The target is an NBR1-Ig-like domain-containing protein from Thermomonosporaceae.

Target sequence (possibly a single domain): MRASNPPAAPPRHRGDAATFIADITLPDCTRVGTGKTVTKVWRLKNSGKVPWEGYSLRRIDVPQRADQCQTISDVPIDDTRPGKMVDIRTDITTPRKPGLCYVRFKMVDASGKVAFPGSRPVNFQIIVQ

Starting nanobody (both chains numbered sequentially): QVQLVESVGGLVQPGDSLRLSCAASGPGYGLYDIAWFRQVPGKEREFVSHIDQARDTDYADSVEGRFTISRDSAKRTVYLQMNTLAPEDTAAYYCAAIKGKGARISDPAEYESWGQGTLVTVSS

This is the structural model for those sequences.
């Protein structure tokens, strides 16, 4: 019975908030060759009141099939104070088979728990060819 | 932009079931999640349910266990199965599309496209 609460699941830590600013590299639908390693950079802002310490972007599209883009499982997020922006980077290795790589990540806190269960994942979408 | 059209709603009695559909058209459909919101006149638009591209679902507490959202990607259609309807479920129901990374799914301001809405009335 939470009739007036806007999020179905509030942030794990009261007052925590994140704002997606930009795909710094590899905008959606960028074309990348097969068998290549390229660097993805997302820019986010800590738009809440909770310092981000030991946070990561955790890949949720698991297990990683051989015909999908490969990444590390937990992409570290530099410590980020409220009001500050952070660039989050990871390497993506494309498969040998052409296709679409659509890979989603959720932000997790230092204990490995999802920080924003009521928010869409951060993601990348590239066309392998 | 993606365009959304809801099915016709209806007048039902308490305890009845009703299924709404939201048909999507236009380029870029595969980038969007779809949600249902509802609105009673004089009140703010209320989050009901959300389904992402991978078919992961979210529900408002008030409907969890009674409503089921599902997605048929081949038909570009999202369904809301509403069971055990009660007078408090009476509202205009809207489907909406969102693609913003990290966007809060319950925040209507994050949604880029909206259907025109369909009325569901549960008699008291």
């Amino acid at each position: 019975m939470r009739a007036s609460n806007p999020p179905a699941a509030p942030p794990r830590h009261r007052g925590d908030a994140a704002t997606f600013i930009a795909d710094i590299t590899l905008p959606d639908c960028t074309r990348v060759g097969t068998g290549k390693t390229v660097t993805k950079v997302w820019r986010l802002k800590n738009s809440g009141k909770v310092p981000w310490e030991g946070y990561s972007l955790r890949r949720i599209d698991v297990p990683q099939r051989a015909d999908q883009c490969q990444t590390i499982s937990d992409v570290p997020i530099d410590d980020t104070r409220p009001g500050k922006m952070v660039d989050i980077r990871t390497d993506i290795t494309t498969p040998r088979k052409p296709g679409l790589c659509y890979v989603r990540f959720k932000m997790v806190d230092a204990s490995g728990k999802v920080a924003f269960p009521g928010s869409r994942p951060v993601n990348f979408q590239i066309i392998v060819q | 932009q993606v365009q959304l059209v809801e099915s016709v709603g209806g007048l039902v009695q308490p305890g009845d079931s009703l299924r709404l559909s939201c048909a999507a058209s236009g380029p870029g459909y595969g980038l969007y999640d779809i949600a249902w919101f509802r609105q009673v006149p004089g009140k703010e638009r209320e989050f009901v349910s959300h389904i992402d591209q991978a078919r992961d679902t979210d529900y408002a507490d008030s409907v969890e266990g009674r409503f089921t959202i599902s997605r048929d990607s081949a038909k570009r259609t999202v369904y809301l199965q509403m069971n055990t309807l009660a007078p408090e479920d009476t509202a205009a129901y809207y489907c909406a599309a969102i693609k913003g990374k990290g966007a809060r799914i319950s925040d209507p301001a994050e949604y880029e496209s909206w259907g025109q809405g369909t009325l569901v009335t549960v008699s008291s």

All structures and changes in binding described here are computational predictions, not laboratory measurements.

The first variant, Asp33Tyr in the binder's CDR1, underperforms the starting design in silico by a wide margin. Asp33 lies against target Arg120 and forms a salt bridge with it. With tyrosine there, the complex cannot be modelled reliably, so there are no new contacts to inspect. Losing the negative charge, adding a bulky ring, or both could be responsible. The starting design remains the baseline.

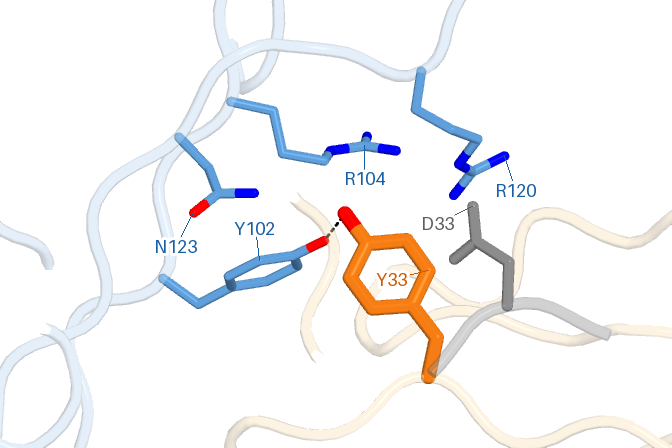
Asp33Tyr, with the old side chain in gray, the new one in orange, and target Tyr102, Arg104, Arg120 and Asn123 in blue. Each close-up shows one of several predicted models, with close polar atoms joined by dashes; a bond that most other predictions lack is treated as absent in the text.

Ile98Asp and Lys99Pro, made together in CDR3, are predicted to be severely damaging. In the baseline, binder Ile98 rests against target Arg120, and the backbone of Lys99 hydrogen-bonds to the same arginine. The variant gives no trustworthy binding arrangement. Aspartate replaces a hydrophobic surface with a charge, while proline restricts the backbone and removes its amide hydrogen. Either could upset the loop, and neither is kept.

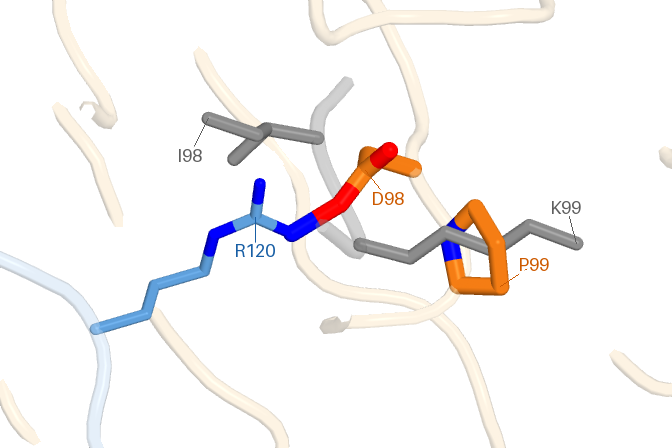
Ile98Asp and Lys99Pro, shown with target Arg120.

Combining Gln53Ile in CDR2 with Gly100Ser in CDR3 gives a variant that outperforms the baseline in silico. Gln53 both touches and hydrogen-bonds to target Tyr102. Isoleucine gives up the bond but keeps the contact, and its hydrocarbon side chain is a reasonable partner for an aromatic ring. Ser100 only grazes target Arg120, where glycine made a backbone hydrogen bond.

Elsewhere, binder Leu31 settles against target Asp28 and Cys29, and Ile105 gains contact with target Arg120 as Ile98 loses it. The benefit could come from either change or from this broader adjustment. Both changes join the baseline.

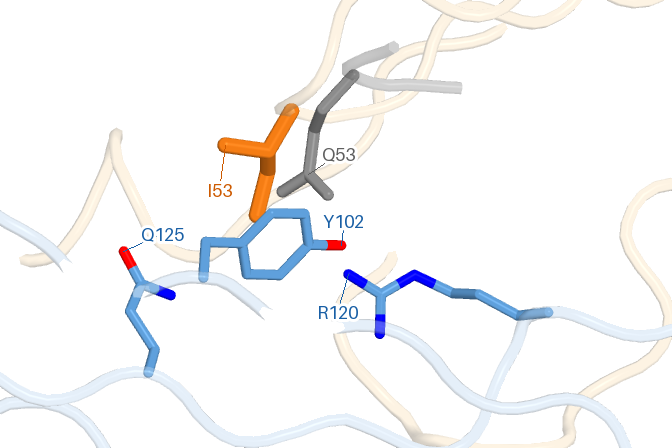
Gln53Ile, shown with target Tyr102, Arg120 and Gln125.

Gly102Leu, in CDR3, is predicted to be advantageous. Glycine contributes through its backbone, which hydrogen-bonds to target Ser119 and Arg120. Leucine preserves those bonds and adds a side chain that reaches target Ala18, Phe20, Leu44 and Val122. Covering this hydrophobic patch on the target's strands is the likely source of the gain. Binder Ile98 also recovers its contact with target Arg120, and the backbone of Ser100 now bonds to that residue. Leu102 is carried forward.

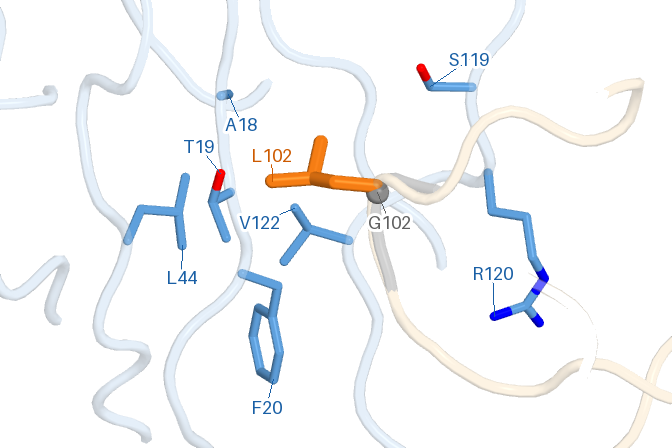
Gly102Leu, with target residues including Ala18, Phe20, Leu44, Ser119, Arg120 and Val122.

Further along CDR3, Ile105Arg outperforms the baseline in silico. Isoleucine touches target Pro7 and Arg120, and its backbone pairs with that of target Gly118. Arginine retains all of this, lies along target Gly118 and Ser119, and hydrogen-bonds to the target backbone at Asn5, Pro117 and Gly118. A long hydrogen-bond donor suits the exposed carbonyls of loops, which may help in this variant, although it also brings a positive charge close to target Lys106. The baseline now includes Arg105.

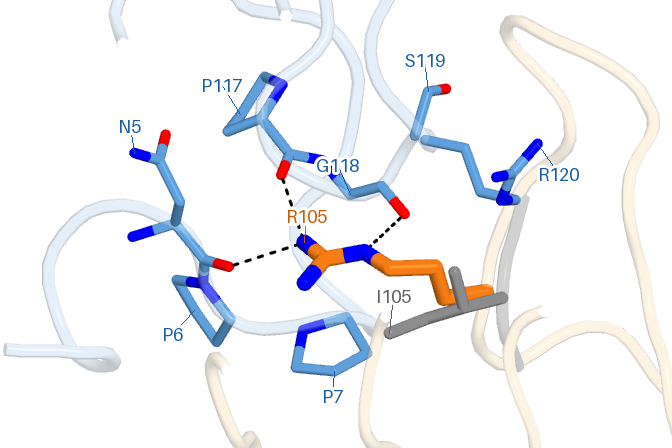
Ile105Arg, shown with target Asn5 to Pro7 and Pro117 to Arg120.

A variant carrying Leu31Gln in CDR1 and Arg104Asp in CDR3 underperforms badly in silico. Leu31 contacts target Asp28 and Cys29, whereas glutamine keeps only Cys29. Binder Arg104 hydrogen-bonds to the backbone of target Ala9, while aspartate merely brushes Pro7, Gly118 and Ser119.

The hold on the target's N-terminal segment also appears to loosen: binder Phe47 and Asp58 lose contact with Pro7, and Arg105 loses its bond to Asn5. The charge reversal could be behind this, but its effect cannot be separated from that of Leu31Gln. Both are discarded.

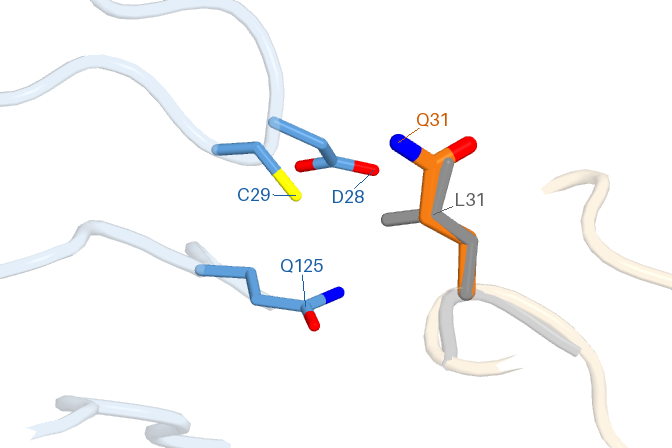
Leu31Gln, shown with target Asp28, Cys29 and Gln125.

On its own, the binder change Arg104Lys is predicted to be tolerated, with no real gain or loss. Lysine gives up the hydrogen bond to target Ala9 and makes only glancing contact with Gly118 and Ser119. That bond therefore looks dispensable, so the previous variant more probably suffers from the negative charge, from Leu31Gln, or from the combination. The baseline keeps arginine.

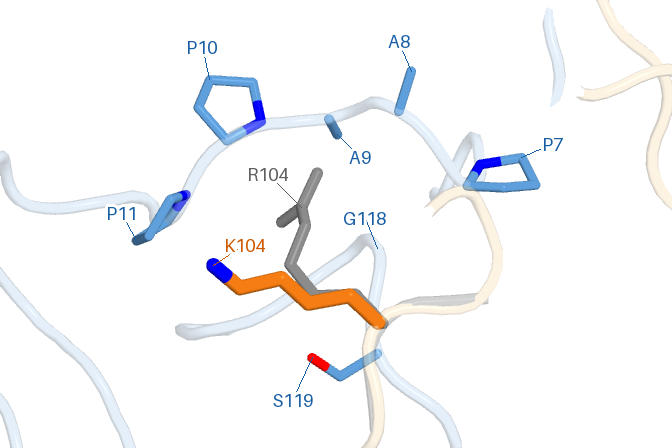
Binder Arg104Lys, shown with target Pro7 to Pro11, Gly118 and Ser119.

In CDR2, Asp56Tyr is predicted to be damaging. Asp56, like binder Asp52, forms a salt bridge with the target's Arg104. Tyrosine leans against that arginine and finds a hydrogen bond to target Asp61, but these neutral interactions apparently do not make up for the lost charge pair. Asp56 stays.

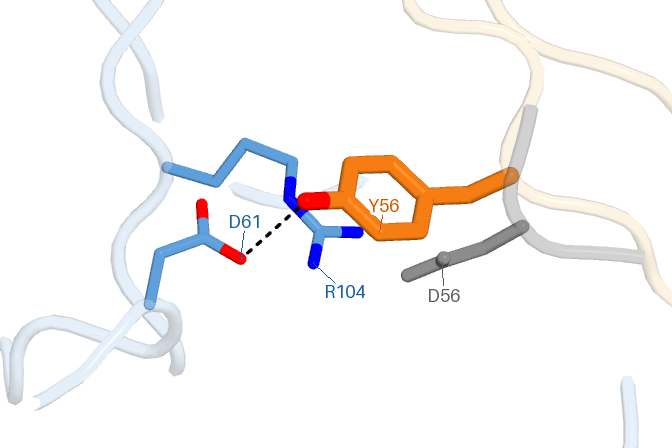
Asp56Tyr, shown with target Asp61 and Arg104.

With Leu102Gln in CDR3, the design greatly underperforms the baseline in silico. The backbone bonds to target Ser119 and Arg120 survive, but glutamine touches only Ala18 of the hydrophobic patch, leaving Phe20, Leu44 and Val122. Binder Asp58 and Arg105 also come away from target Pro7, and Arg105 no longer bonds to Asn5. Glutamine is roughly the size of leucine, so its polar amide is the probable problem on this nonpolar surface. Leucine is retained.

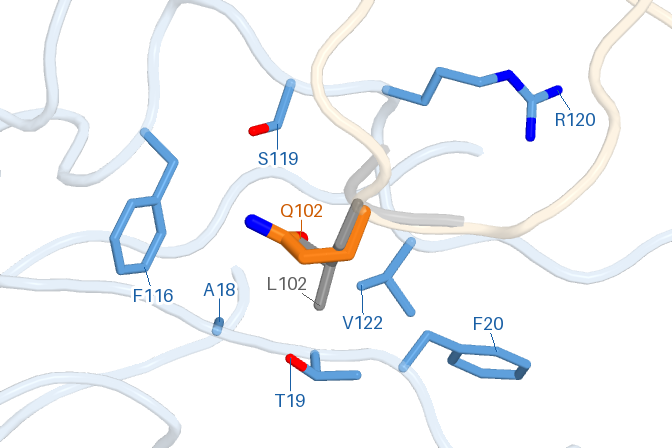
Leu102Gln, with target residues including Ala18, Phe20, Phe116, Ser119, Arg120 and Val122.

The CDR3 pair Ser100Asn and Arg105Ile is predicted to be tolerated, coming out about level with the baseline. Asn100 makes the same backbone hydrogen bond to target Arg120 as serine. Ile105, the original residue, keeps the contact with target Pro7 and the backbone pairing with Gly118. It loses arginine's other contacts, along with the like charge near target Lys106.

Given the earlier gain from Ile105Arg, you might expect a drop, and the contacts do not explain its absence. Asn100 may compensate, or arginine's extra bonds may be worth less than they appear. The baseline keeps Ser100 and Arg105.

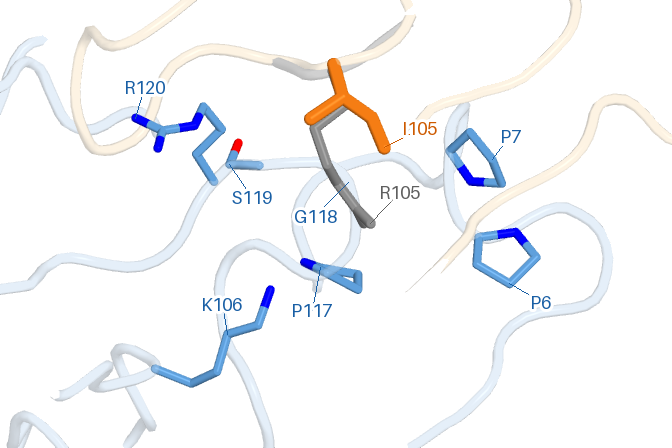
Arg105Ile, shown with target Pro6, Pro7, Lys106 and Pro117 to Arg120.

Thr57Gln in CDR2 performs much like the baseline in silico. Neither threonine nor glutamine makes a persistent contact with the target, even though the neighbouring binder residues Asp56 and Asp58 do. Exchanging polar side chains outside the contact surface would be expected to matter little, and the change is not adopted.

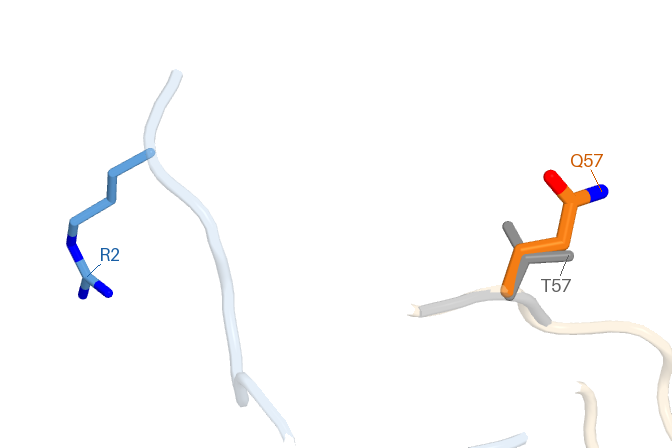
Thr57Gln, shown with target Arg2.

Back in CDR3, Leu102Trp is predicted to be highly damaging. Leucine fits against target Ala18, Phe20, Leu44 and Val122, but with tryptophan the binder cannot be placed on the target with any certainty. The large, rigid indole is plausibly too much for the available space. Read alongside glycine and glutamine, this suggests that the site selects for both hydrophobicity and size. Leu102 remains in the baseline.

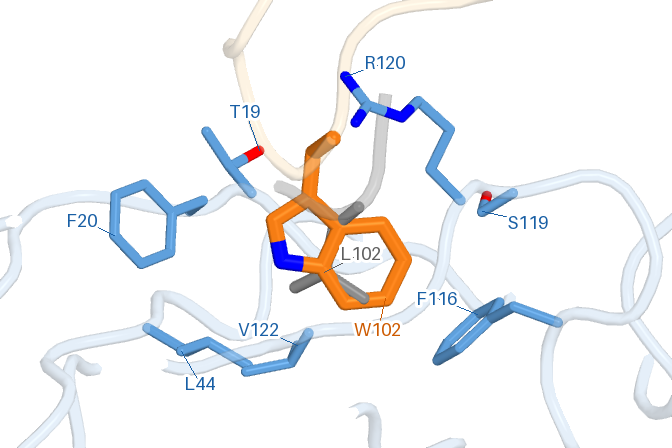
Leu102Trp, with target residues including Phe20, Leu44, Phe116 and Val122.

Ile98Trp, near the start of CDR3, underperforms sharply in silico. Tryptophan still lies against target Arg120, as isoleucine does, but other contacts suffer. Binder Leu31 loses target Asp28, and Arg105 no longer rests on target Ser119 and Arg120. The larger ring may push the surrounding loops out of position while preserving its own contact. Isoleucine is kept.

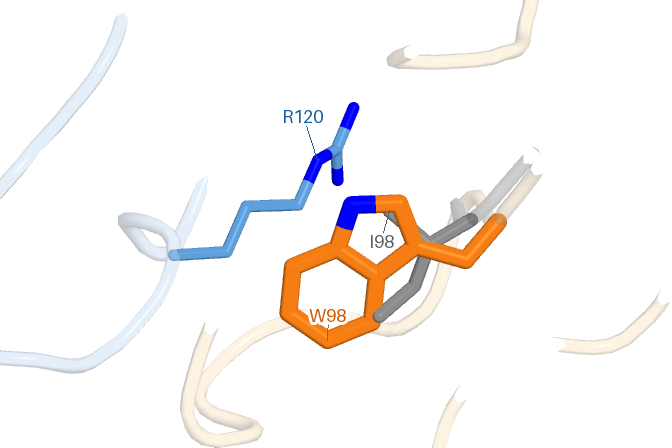
Ile98Trp, shown with target Arg120.

The CDR1 change Gly30Asn is predicted to be tolerated and essentially neutral. Glycine scarcely reaches target Gln125, whereas asparagine forms a hydrogen bond with it. Polar groups give up bonds to water when they pair, which may be why the new contact brings no clear benefit. The baseline is unchanged.

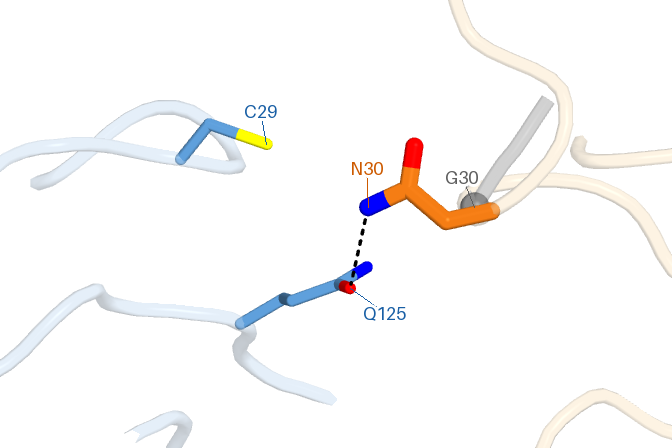
Gly30Asn, shown with target Cys29 and Gln125.

Ser106Asn in CDR3 underperforms the baseline in silico. Serine sits against target Pro7 and hydrogen-bonds to its backbone. Asparagine bonds to the target backbone at Pro6, Pro7 and Ala8, rests on Ala8, and uses its own backbone to bond to Asn5.

Meanwhile, binder Arg105 gains a bond to the backbone of target Ser119 but loses the one to Asn5, and binder Phe47 and Asp58 both lose contact with Pro7. The added hydrogen bonds seem to come at the expense of a better fit around that proline. The change is dropped.

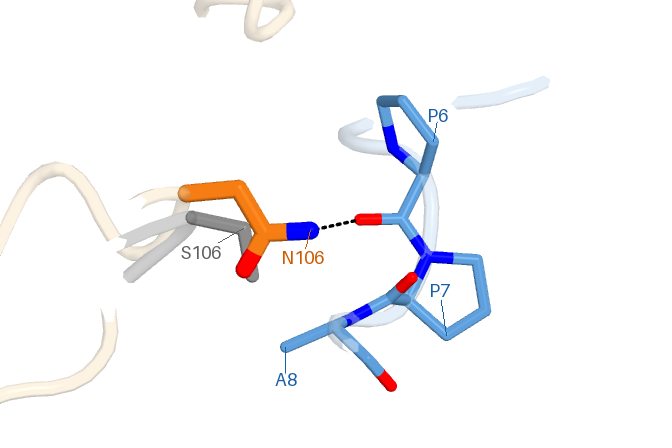
Ser106Asn, shown with target Pro6, Pro7 and Ala8.

The best design overall carries Gln53Ile, Gly100Ser, Gly102Leu and Ile105Arg. It far outperforms the starting nanobody in silico, and its interface is predicted with confidence.

Final sequence: QVQLVESVGGLVQPGDSLRLSCAASGPGYGLYDIAWFRQVPGKEREFVSHIDIARDTDYADSVEGRFTISRDSAKRTVYLQMNTLAPEDTAAYYCAAIKSKLARRSDPAEYESWGQGTLVTVSS

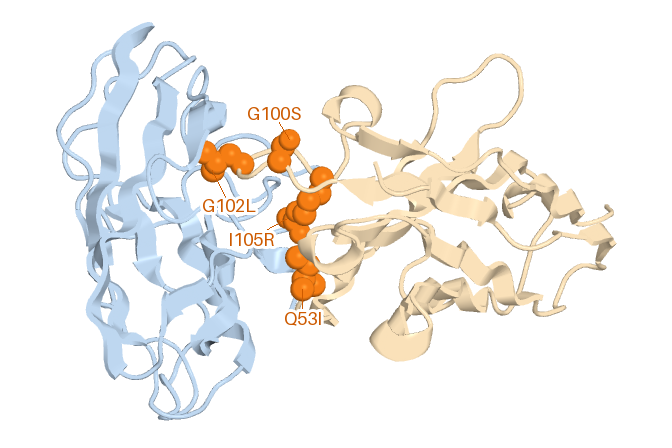
The final complex, with the target in pale blue, the binder in pale orange, and the side chains that differ from the start as orange spheres.

For this target, the predictions favor a binder organized around the loop from Gly118 to Arg120. CDR3 holds that loop through backbone hydrogen bonds at positions 99, 100, 102, 103 and 105, while binder Asp33 and Ile98 flank target Arg120 with a negative charge and a modest aliphatic side chain. The clearest side-chain preference is at binder position 102, where a medium-sized hydrophobic residue, leucine, covers target Ala18, Phe20, Leu44 and Val122.

Around that core, the favored design keeps acidic residues at 52 and 56 facing target Arg104. Its Lys101 pairs with target Asp23 and Asp28, although neither position 101 nor 52 is varied here. Isoleucine at 53 suits target Tyr102, with the caveat that it is only introduced alongside Ser100. Near target Pro7, the predictions prefer a small serine at 106 and lean toward arginine at 105, though isoleucine does about as well when paired with Asn100.

The predictions argue against replacing Asp33 or Asp56 with tyrosine, putting a polar or oversized side chain at 102, and adding bulk at 98. They also disfavor the pairs Ile98Asp with Lys99Pro and Leu31Gln with Arg104Asp. There is some freedom at binder positions 30 and 57, and lysine can stand in at 104, but extra hydrogen bonds are not predicted to pay off when they disturb existing packing.